# Reshaping a nanobody interface, one mutant at a time

The target is a DUF4911 domain-containing protein from a Caldilineaceae bacterium.

Target sequence: MMQTTKAPPHRQVYAITVHEDLDDNLATWFGPLTVEHAQDGATTLRVPVRDQAELHGLLIKIRDLNLTIIAIVTI

Starting nanobody, numbered sequentially from its first residue: EVQLLESGGGLVQAGDSLRLSCAASGRTFSPTAMGWFRQAPGKEREFVAAIAWIGGSTYYADSVKGRFTISRDNAKNTVYLQMNSLKPEDTAIYYCAAVVLILDPSSGRRRLYIYWGQGTQVTVSS

Folding the sequences together gives this model.
Amino acid sequence: MMQTTKAPPHRQVYAITVHEDLDDNLATWFGPLTVEHAQDGATTLRVPVRDQAELHGLLIKIRDLNLTIIAIVTI
Amino acid sequence: EVQLLESGGGLVQAGDSLRLSCAASGRTFSPTAMGWFRQAPGKEREFVAAIAWIGGSTYYADSVKGRFTISRDNAKNTVYLQMNSLKPEDTAIYYCAAVVLILDPSSGRRRLYIYWGQGTQVTVSS
Repeated sequence: MMQTTKAPPHRQVYAITVHEDLDDNLATWFGPLTVEHAQDGATTLRVPVRDQAELHGLLIKIRDLNLTIIAIVTI
Repeated sequence: EVQLLESGGGLVQAGDSLRLSCAASGRTFSPTAMGWFRQAPGKEREFVAAIAWIGGSTYYADSVKGRFTISRDNAKNTVYLQMNSLKPEDTAIYYCAAVVLILDPSSGRRRLYIYWGQGTQVTVSS
């Protein structure tokens, strides 16, 4: 039986842009991610995830903070 | 205008429990979440636990899951952190945090602010 090889060397990275300007200290609440602040004041969270369950967990946290998602893209 | 008043810190032994309280006061207070962060000596401030105001979902750092429980009392604008099975590595200054979204009328954009308490020391001896 052919077994899957070892995990790929990288995770899929998502960029999630919210309308709100977010304090950098909240990054630890979302997990290991990078916060980027746009000139227009929007905030992009760059997060490597292993699978869709991790992505949805992050989206639930964003929803629970009542933030407005502008975009979700792979990068 | 929002004041966060922490209480319940102290010196305890490993295995003991403590309950932290954080009362929010002010005439206008509409958080989206409240929670706790901590800062150990020589380390960065880190997330411990949070509770979402709408829906009541709770979130925990991996290092405290199963030992700490966050709860709230909406009637008193108070959040609690029940800390069980304390370990020396839990030694830190614990800060209450309130997360608030405030509309900036000049831009029409909401800004997320964190209000911080003054901190309460928790020391766990081995």

The structures here are computed, and every effect on binding is a judgement drawn from how a structure prediction model rated the interface, not a measurement.

## 1. A50I + Y59R + R110T

The first mutant changes two CDR2 residues, A50I and Y59R, and one in CDR3, R110T. Together they are predicted to be tolerated, with no real change from the starting design, which stays the reference. The binder's Ala50 lies against the target's Trp29, and Ile50 still does, while also reaching Asp64. Tyr59 rests on Lys61 and hydrogen-bonds to Asp64; Arg59 forms a salt bridge with Asp64 but sits near the like-charged Arg63. Arg110 loses its salt bridge with Glu20 and its hydrogen bond to the backbone of Asn66, though Thr110 keeps the backbone pairing with Asp21. One ionic contact gained may roughly offset the one lost.

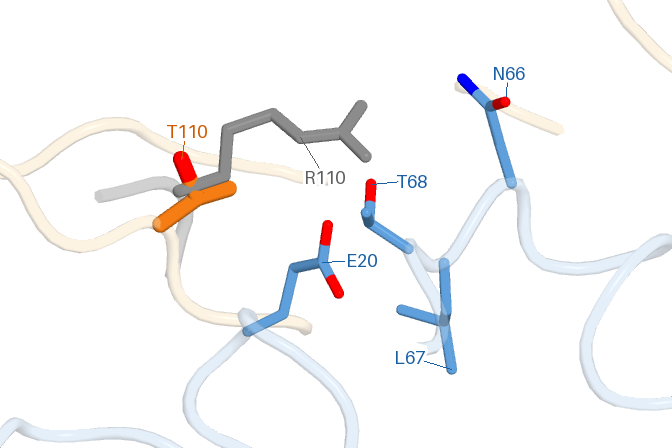
Close-up of R110T, with the old side chain in gray, the new one in orange and target residues Glu20, Asn66, Leu67 and Thr68 in blue. Throughout, dashed lines are the polar contacts of just the one model drawn; some don't hold up in repeat predictions, and the text doesn't count them.

## 2. Y59S + V99L

This mutant combines Y59S in CDR2 with V99L in CDR3. Predicted affinity is higher, and the mutant becomes the new reference. Val99 only grazes the target's Leu65, whereas Leu99 lies against both Trp29 and Leu65. At position 59 the exchange looks unfavorable: Ser59 gives up the hydrogen bond to Asp64 and keeps only a faint touch on Lys61. The likely gain is the larger nonpolar side chain at 99, set against a nonpolar part of the target, although the two substitutions were not separated.

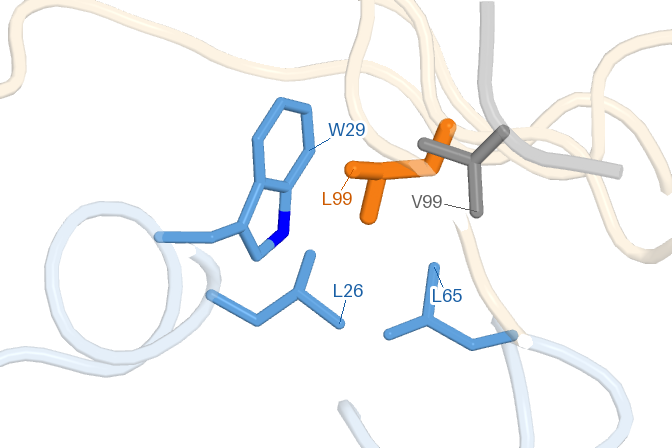
Close-up of V99L with target residues Leu26, Trp29 and Leu65.

## 3. G55Y + S57T + I114Y

Here CDR2 takes G55Y and S57T, and CDR3 takes I114Y. The combination is predicted to improve binding, so it is carried forward as the reference. Gly55 has no steady target contact, while Tyr55 covers Arg63 and Asp64. Thr57 keeps the hydrogen bond that Ser57 makes to Asp64. Ile114 touches only Leu26; Tyr114 lies against Asn25, Leu26 and Trp29, and hydrogen-bonds to Asp23 and to the backbone of Leu26. Tyrosine probably suits this mixed surface because it offers both an aromatic ring and a polar hydroxyl. How much each substitution contributes is unknown.

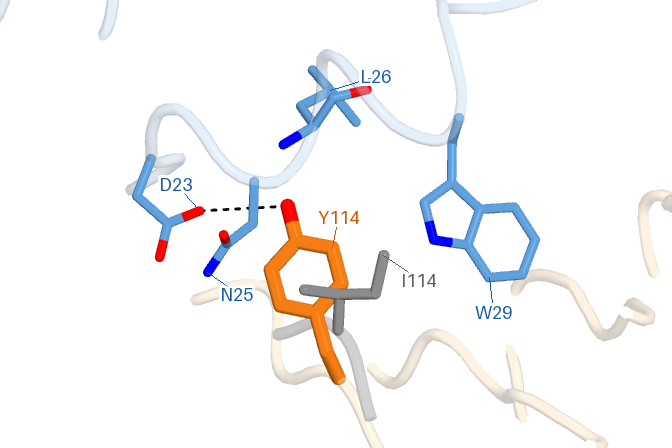
Close-up of I114Y with target residues Asp23, Asn25, Leu26 and Trp29.

## 4. A98F + R111K

Both substitutions, A98F and R111K, fall in CDR3. The pair is predicted to be damaging, and the reference stands. Position 98 has no steady target contact with either side chain. Arg111 forms a salt bridge with the target's Asp21; Lys111 still rests against that residue, but the salt bridge is gone from the model. Contacts from Ala97 to Trp29, Leu99 to Leu65 and Tyr114 to Asp23 also disappear. Lysine keeps the positive charge, so charge alone may not be enough at 111, though A98F could share the blame.

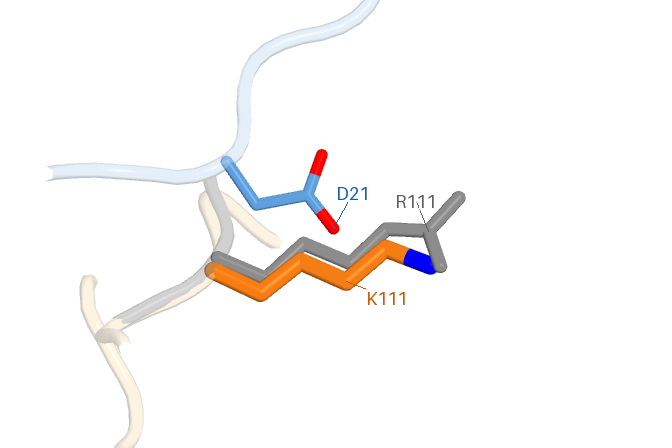
Close-up of R111K with target residue Asp21.

## 5. T32D + R109L + Y114D

One CDR1 substitution, T32D, joins two in CDR3, R109L and Y114D. Predicted affinity is lower, and the reference does not change. Thr32 hydrogen-bonds to the backbone of Leu65, a bond Asp32 does not make. Arg109 pairs with Asp40 in a salt bridge and hydrogen-bonds to His19; Leu109 keeps some packing against His19 and Gly41 but none of the polar contacts. Asp114 retains just a hydrogen bond to Asn25 where Tyr114 had a broad set of contacts. An uncharged leucine cannot answer Asp40's negative charge, which is one plausible reason among three changes.

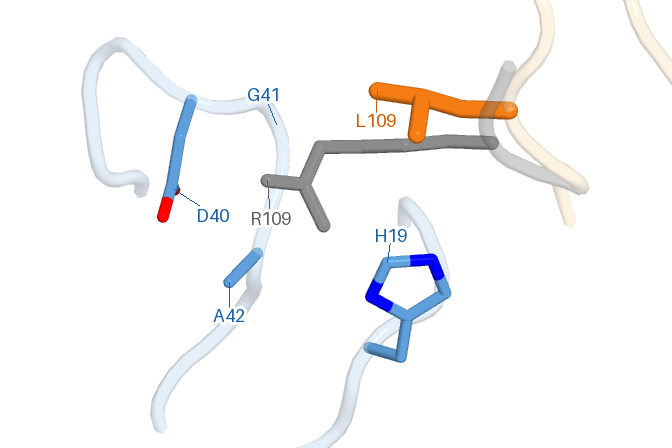
Close-up of R109L with target residues His19, Asp40, Gly41 and Ala42.

## 6. I54H + A97V + L112V

This mutant carries I54H in CDR2 plus A97V and L112V in CDR3. It is predicted to impair binding severely, leaving the reference in place. Ile54 loses its contact with Asn66 on becoming histidine, and Val97 no longer rests steadily on Trp29 as Ala97 does. Val112, by contrast, keeps both the backbone pairing with Asp21 and the contact with Leu22. Framework residue Phe37 also comes away from Trp29, and Leu99 from Leu65. The losses around Trp29 may matter most, but the contacts do not fully explain so large a drop.

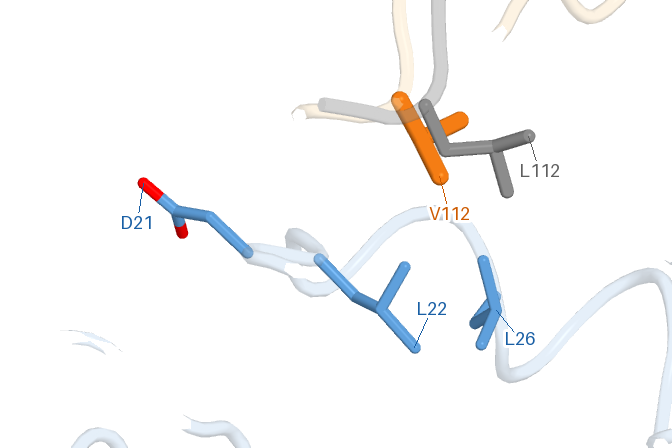
Close-up of L112V with target residues Asp21, Leu22 and Leu26.

## 7. R109D + L112M + Y114F

All three substitutions, R109D, L112M and Y114F, are in CDR3. The mutant is predicted to be strongly damaging, and the reference is kept. Asp109 only grazes Asp40 and Gly41, in place of Arg109's salt bridge and hydrogen bonds. Met112 holds the backbone pairing with Asp21 and even adds contact with Leu65. Phe114 still lies against Asn25 and Trp29 but lacks the hydrogen bonds of Tyr114 to Asp23 and the backbone of Leu26. Placing a negative charge beside the target's Asp40 is probably unfavorable, though the effect of Y114F cannot be separated from it.

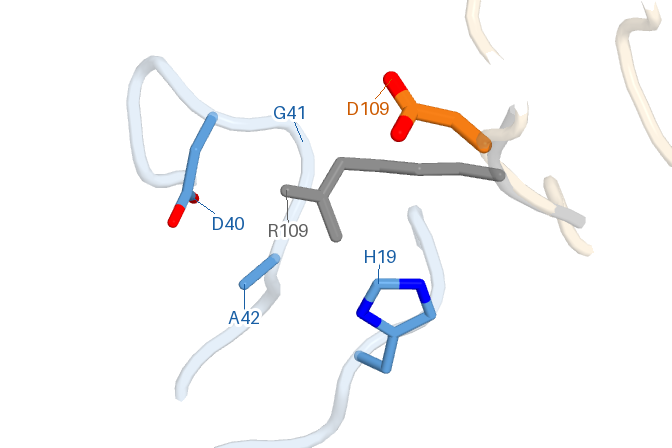
Close-up of R109D with target residues His19, Asp40, Gly41 and Ala42.

## 8. G35A + L99V + L101W

G35A sits in CDR1, while L99V and L101W sit in CDR3. Binding is predicted to suffer heavily, so the reference remains. Leu99 rests on Trp29 and Leu65; Val99 merely brushes Leu26. Trp101 keeps contact with Glu20 and Leu67, adds Leu22 and a hydrogen bond to the backbone of Leu65, but leaves Asn66. Ala35 has no steady contact, and Phe37 loses its hold on Trp29. The shorter valine seems to reach this nonpolar patch less well, a view that fits the earlier V99L result without proving it.

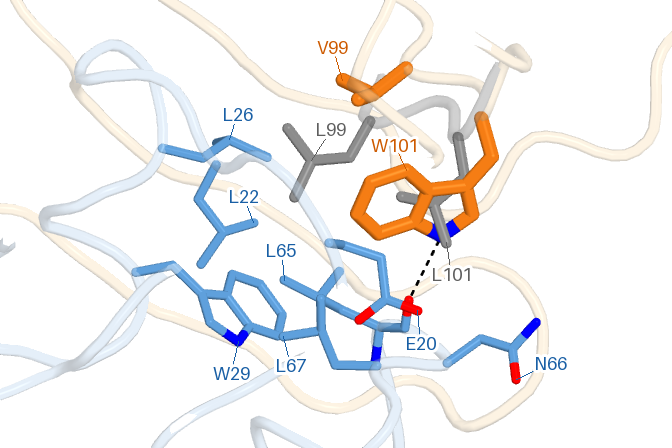
Close-up of L101W and L99V with target residues Glu20, Leu22, Leu26, Trp29, Leu65, Asn66 and Leu67.

## 9. T57N + R110I

T57N in CDR2 is paired with R110I in CDR3. Predicted affinity is much lower, and the reference holds. Asn57 keeps the hydrogen bond to Asp64. Ile110 stays against Glu20 and preserves the backbone pairing with Asp21, but loses Arg110's salt bridge with Glu20 and its hydrogen bond to the backbone of Asn66. Nearby, Arg109 also loses its salt bridge with Asp40. A nonpolar side chain cannot satisfy Glu20's charge, yet R110T lost the same contacts in a mutant that was tolerated, so the surrounding changes must matter too.

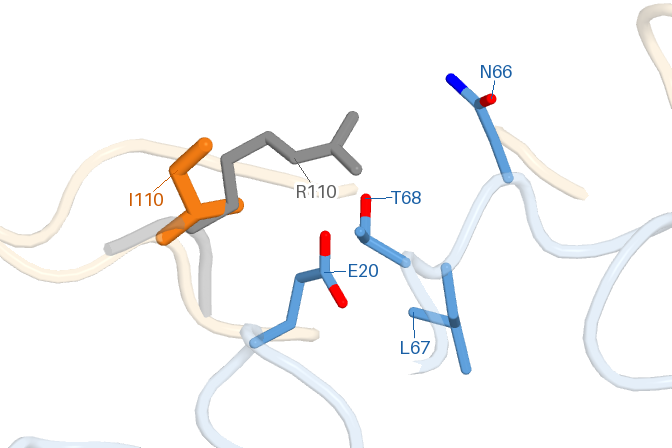
Close-up of R110I with target residues Glu20, Asn66, Leu67 and Thr68.

## 10. A33M + Y55K + A97K

This mutant puts A33M in CDR1, Y55K in CDR2 and A97K in CDR3. It is predicted to be damaging and is not carried forward. Met33 gains contact with Trp29 and Leu65, which Ala33 only skims. Lys55 has little more than a glancing touch on Arg63 and Asp64, where Tyr55 lies firmly against both. Lys97 likewise loses Ala97's steady contact with Trp29. Lysine at 55 brings a positive charge close to the target's Arg63, which may be part of the cost.

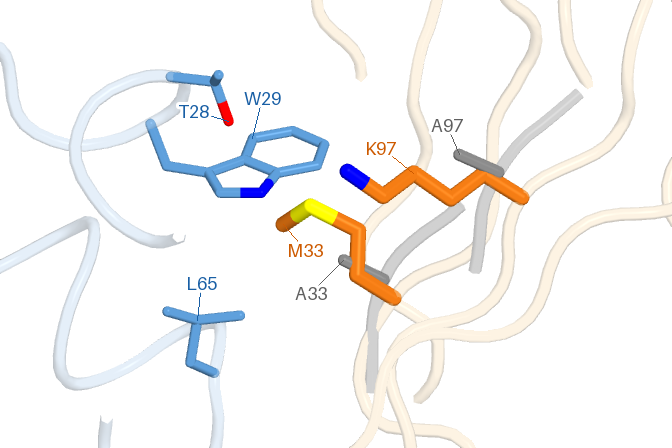
Close-up of A33M and A97K with target residues Thr28, Trp29 and Leu65.

## 11. F29S + A52S + S59Y

F29S in CDR1 is combined with A52S and S59Y in CDR2. The mutant is predicted to be advantageous and becomes the reference. Position 29 has no steady target contact before or after, and Ser52 rests against Asp64 just as Ala52 does. The visible change is at 59, where Ser59 makes no steady contact but Tyr59 lies against Lys61 and hydrogen-bonds to Asp64. Tyrosine's size and polar hydroxyl offer a reasonable explanation, though F29S and A52S may also contribute.

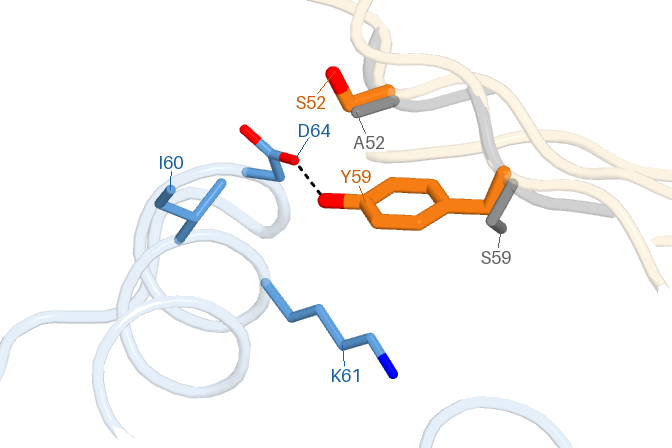
Close-up of S59Y and A52S with target residues Ile60, Lys61 and Asp64.

## 12. T32I + Y59I + A98V

The substitutions are T32I in CDR1, Y59I in CDR2 and A98V in CDR3. Together they are predicted to impair binding greatly, and the reference is unchanged. Ile32 still touches Leu65 but loses Thr32's hydrogen bond to its backbone. Ile59 spreads across Trp29, Lys61 and Leu65, yet gives up the hydrogen bond to Asp64. Val98 makes no steady contact. Both isoleucines replace a polar group with a purely nonpolar one, which could explain part of the loss.

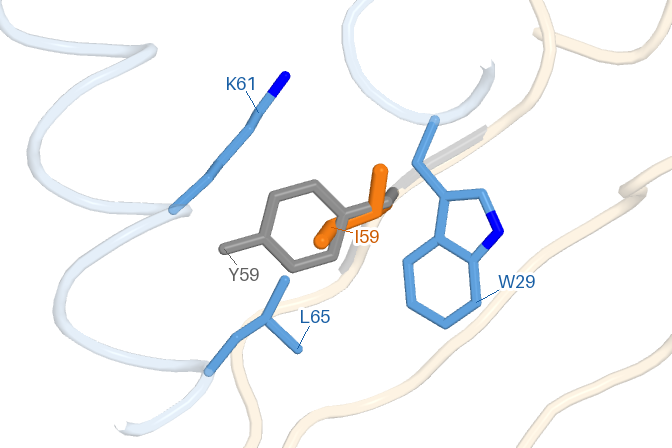
Close-up of Y59I, the old binder laid onto the new pose, with target residues Trp29, Lys61 and Leu65.

## 13. T57H + R109S + R111Y

T57H changes CDR2, and R109S and R111Y change CDR3. This mutant is predicted to be highly damaging, so the reference stays. His57 keeps the hydrogen bond to Asp64, but neither Ser109 nor Tyr111 has a steady target contact. The salt bridges of Arg109 with Asp40 and Arg111 with Asp21 are both lost. Removing two positive charges that face acidic target residues is a likely cause, although the two sites cannot be ranked from this result.

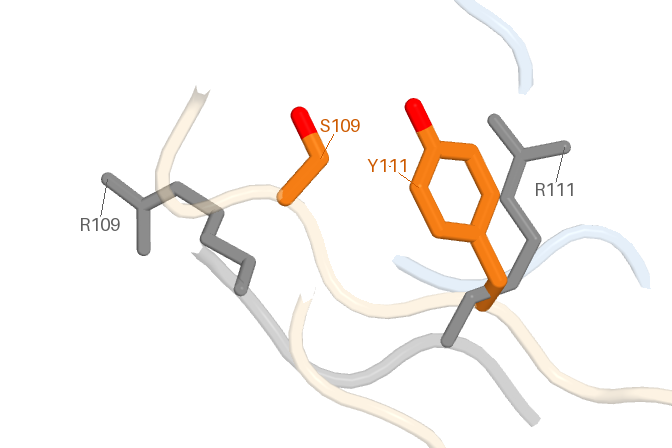
Close-up of R109S and R111Y, the old binder laid onto the new pose, with no target residue close enough to be drawn.

## 14. G35D + Y59L

G35D lies in CDR1 and Y59L in CDR2. Predicted affinity is lower, and the reference is retained. Asp35 gains a hydrogen bond to Trp29, which Gly35 only skims. Leu59 moves onto Trp29 and loses both the contact with Lys61 and the hydrogen bond to Asp64. Phe37 and Ala97 also come away from Trp29. Leucine has no polar group to offer Asp64, a probable weakness that Y59I shares.

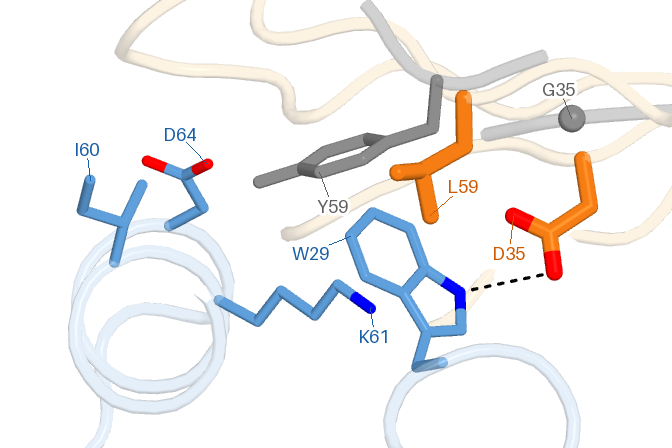
Close-up of Y59L and G35D with target residues Trp29, Ile60, Lys61 and Asp64.

## 15. T32R + L99R

Arginine enters twice, as T32R in CDR1 and L99R in CDR3. The pair is predicted to be severely damaging, and the reference stands. The model does not settle on a reliable placement for this mutant, so there are no new contacts to interpret. What is at stake is clear from the reference: Thr32's contacts with Leu65, and Leu99's with Trp29 and Leu65. Putting charge against that nonpolar surface is a plausible problem.

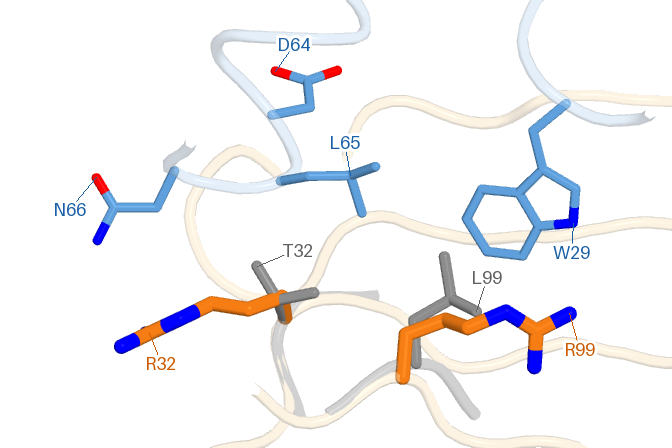
Close-up of T32R and L99R with target residues Trp29, Asp64, Leu65 and Asn66.

## 16. T57K + Y59T + R109A

T57K and Y59T alter CDR2, and R109A alters CDR3. Binding is predicted to be much weaker, and the reference is kept. Lys57 lies against Ile60 and Asp64 but loses Thr57's hydrogen bond to Asp64. Thr59 has no steady contact, and Ala109 barely reaches Asp40, without the salt bridge or hydrogen bonds of Arg109. Alanine is small and uncharged, so it cannot replace arginine's pairing with Asp40; the CDR2 losses may add to the damage.

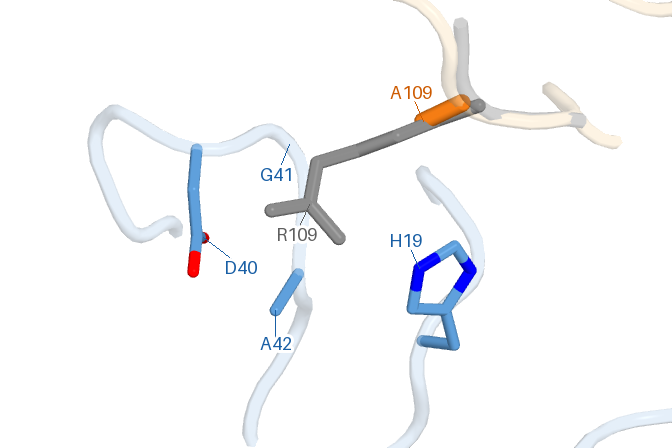
Close-up of R109A with target residues His19, Asp40, Gly41 and Ala42.

## The final design

The best design overall is the mutant from section 11, predicted to be far better than the start. It differs by F29S, A52S, G55Y, S57T, V99L and I114Y, with Tyr59 back in place, and its modelled interface is confident.

Final sequence: EVQLLESGGGLVQAGDSLRLSCAASGRTSSPTAMGWFRQAPGKEREFVAAISWIYGTTYYADSVKGRFTISRDNAKNTVYLQMNSLKPEDTAIYYCAALVLILDPSSGRRRLYYYWGQGTQVTVSS

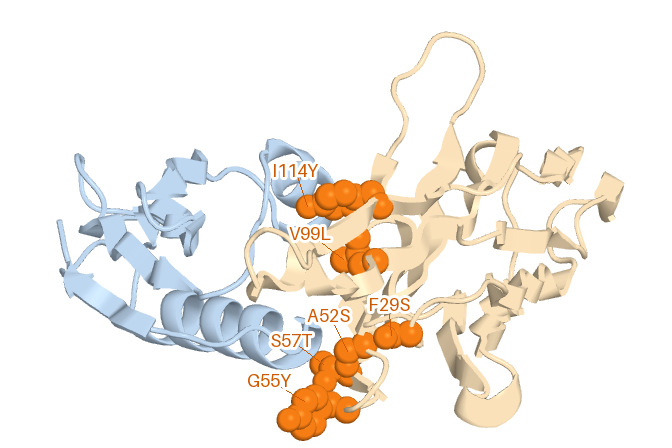
The whole final complex, with the target in pale blue, the binder in pale orange and the side chains that differ from the start as orange spheres.

## What this target wants from a binder

The predictions favor a CDR3 that answers the target's acidic residues with arginine: Arg109 for Asp40, Arg110 for Glu20 and Arg111 for Asp21. Every replacement at 109 or 111 appears in a losing mutant, including lysine at 111. The case for Arg110 is weaker, since threonine was tolerated there in one combination.

Around Trp29 and Leu65, they favor a nonpolar side chain long enough to reach, with leucine at 99 looking better than valine or arginine. Small Ala97 also fits against Trp29; valine and lysine there both came with losses.

Tyrosine suits positions 55, 59 and 114, where a ring and a hydroxyl can serve a mixed surface. Position 59 is less strict than it looks, since arginine was tolerated and serine appeared in an improved mutant, but isoleucine, leucine and threonine all accompanied losses. Thr32 and a small hydroxyl residue at 57 are also worth keeping for their hydrogen bonds.

What to avoid is negative charge near Asp40, positive charge near Arg63 without a compensating partner, and charge pressed against the Trp29 and Leu65 patch. All of this carries one caution: every mutant combined substitutions, so these are patterns across combinations, not proven effects of single residues.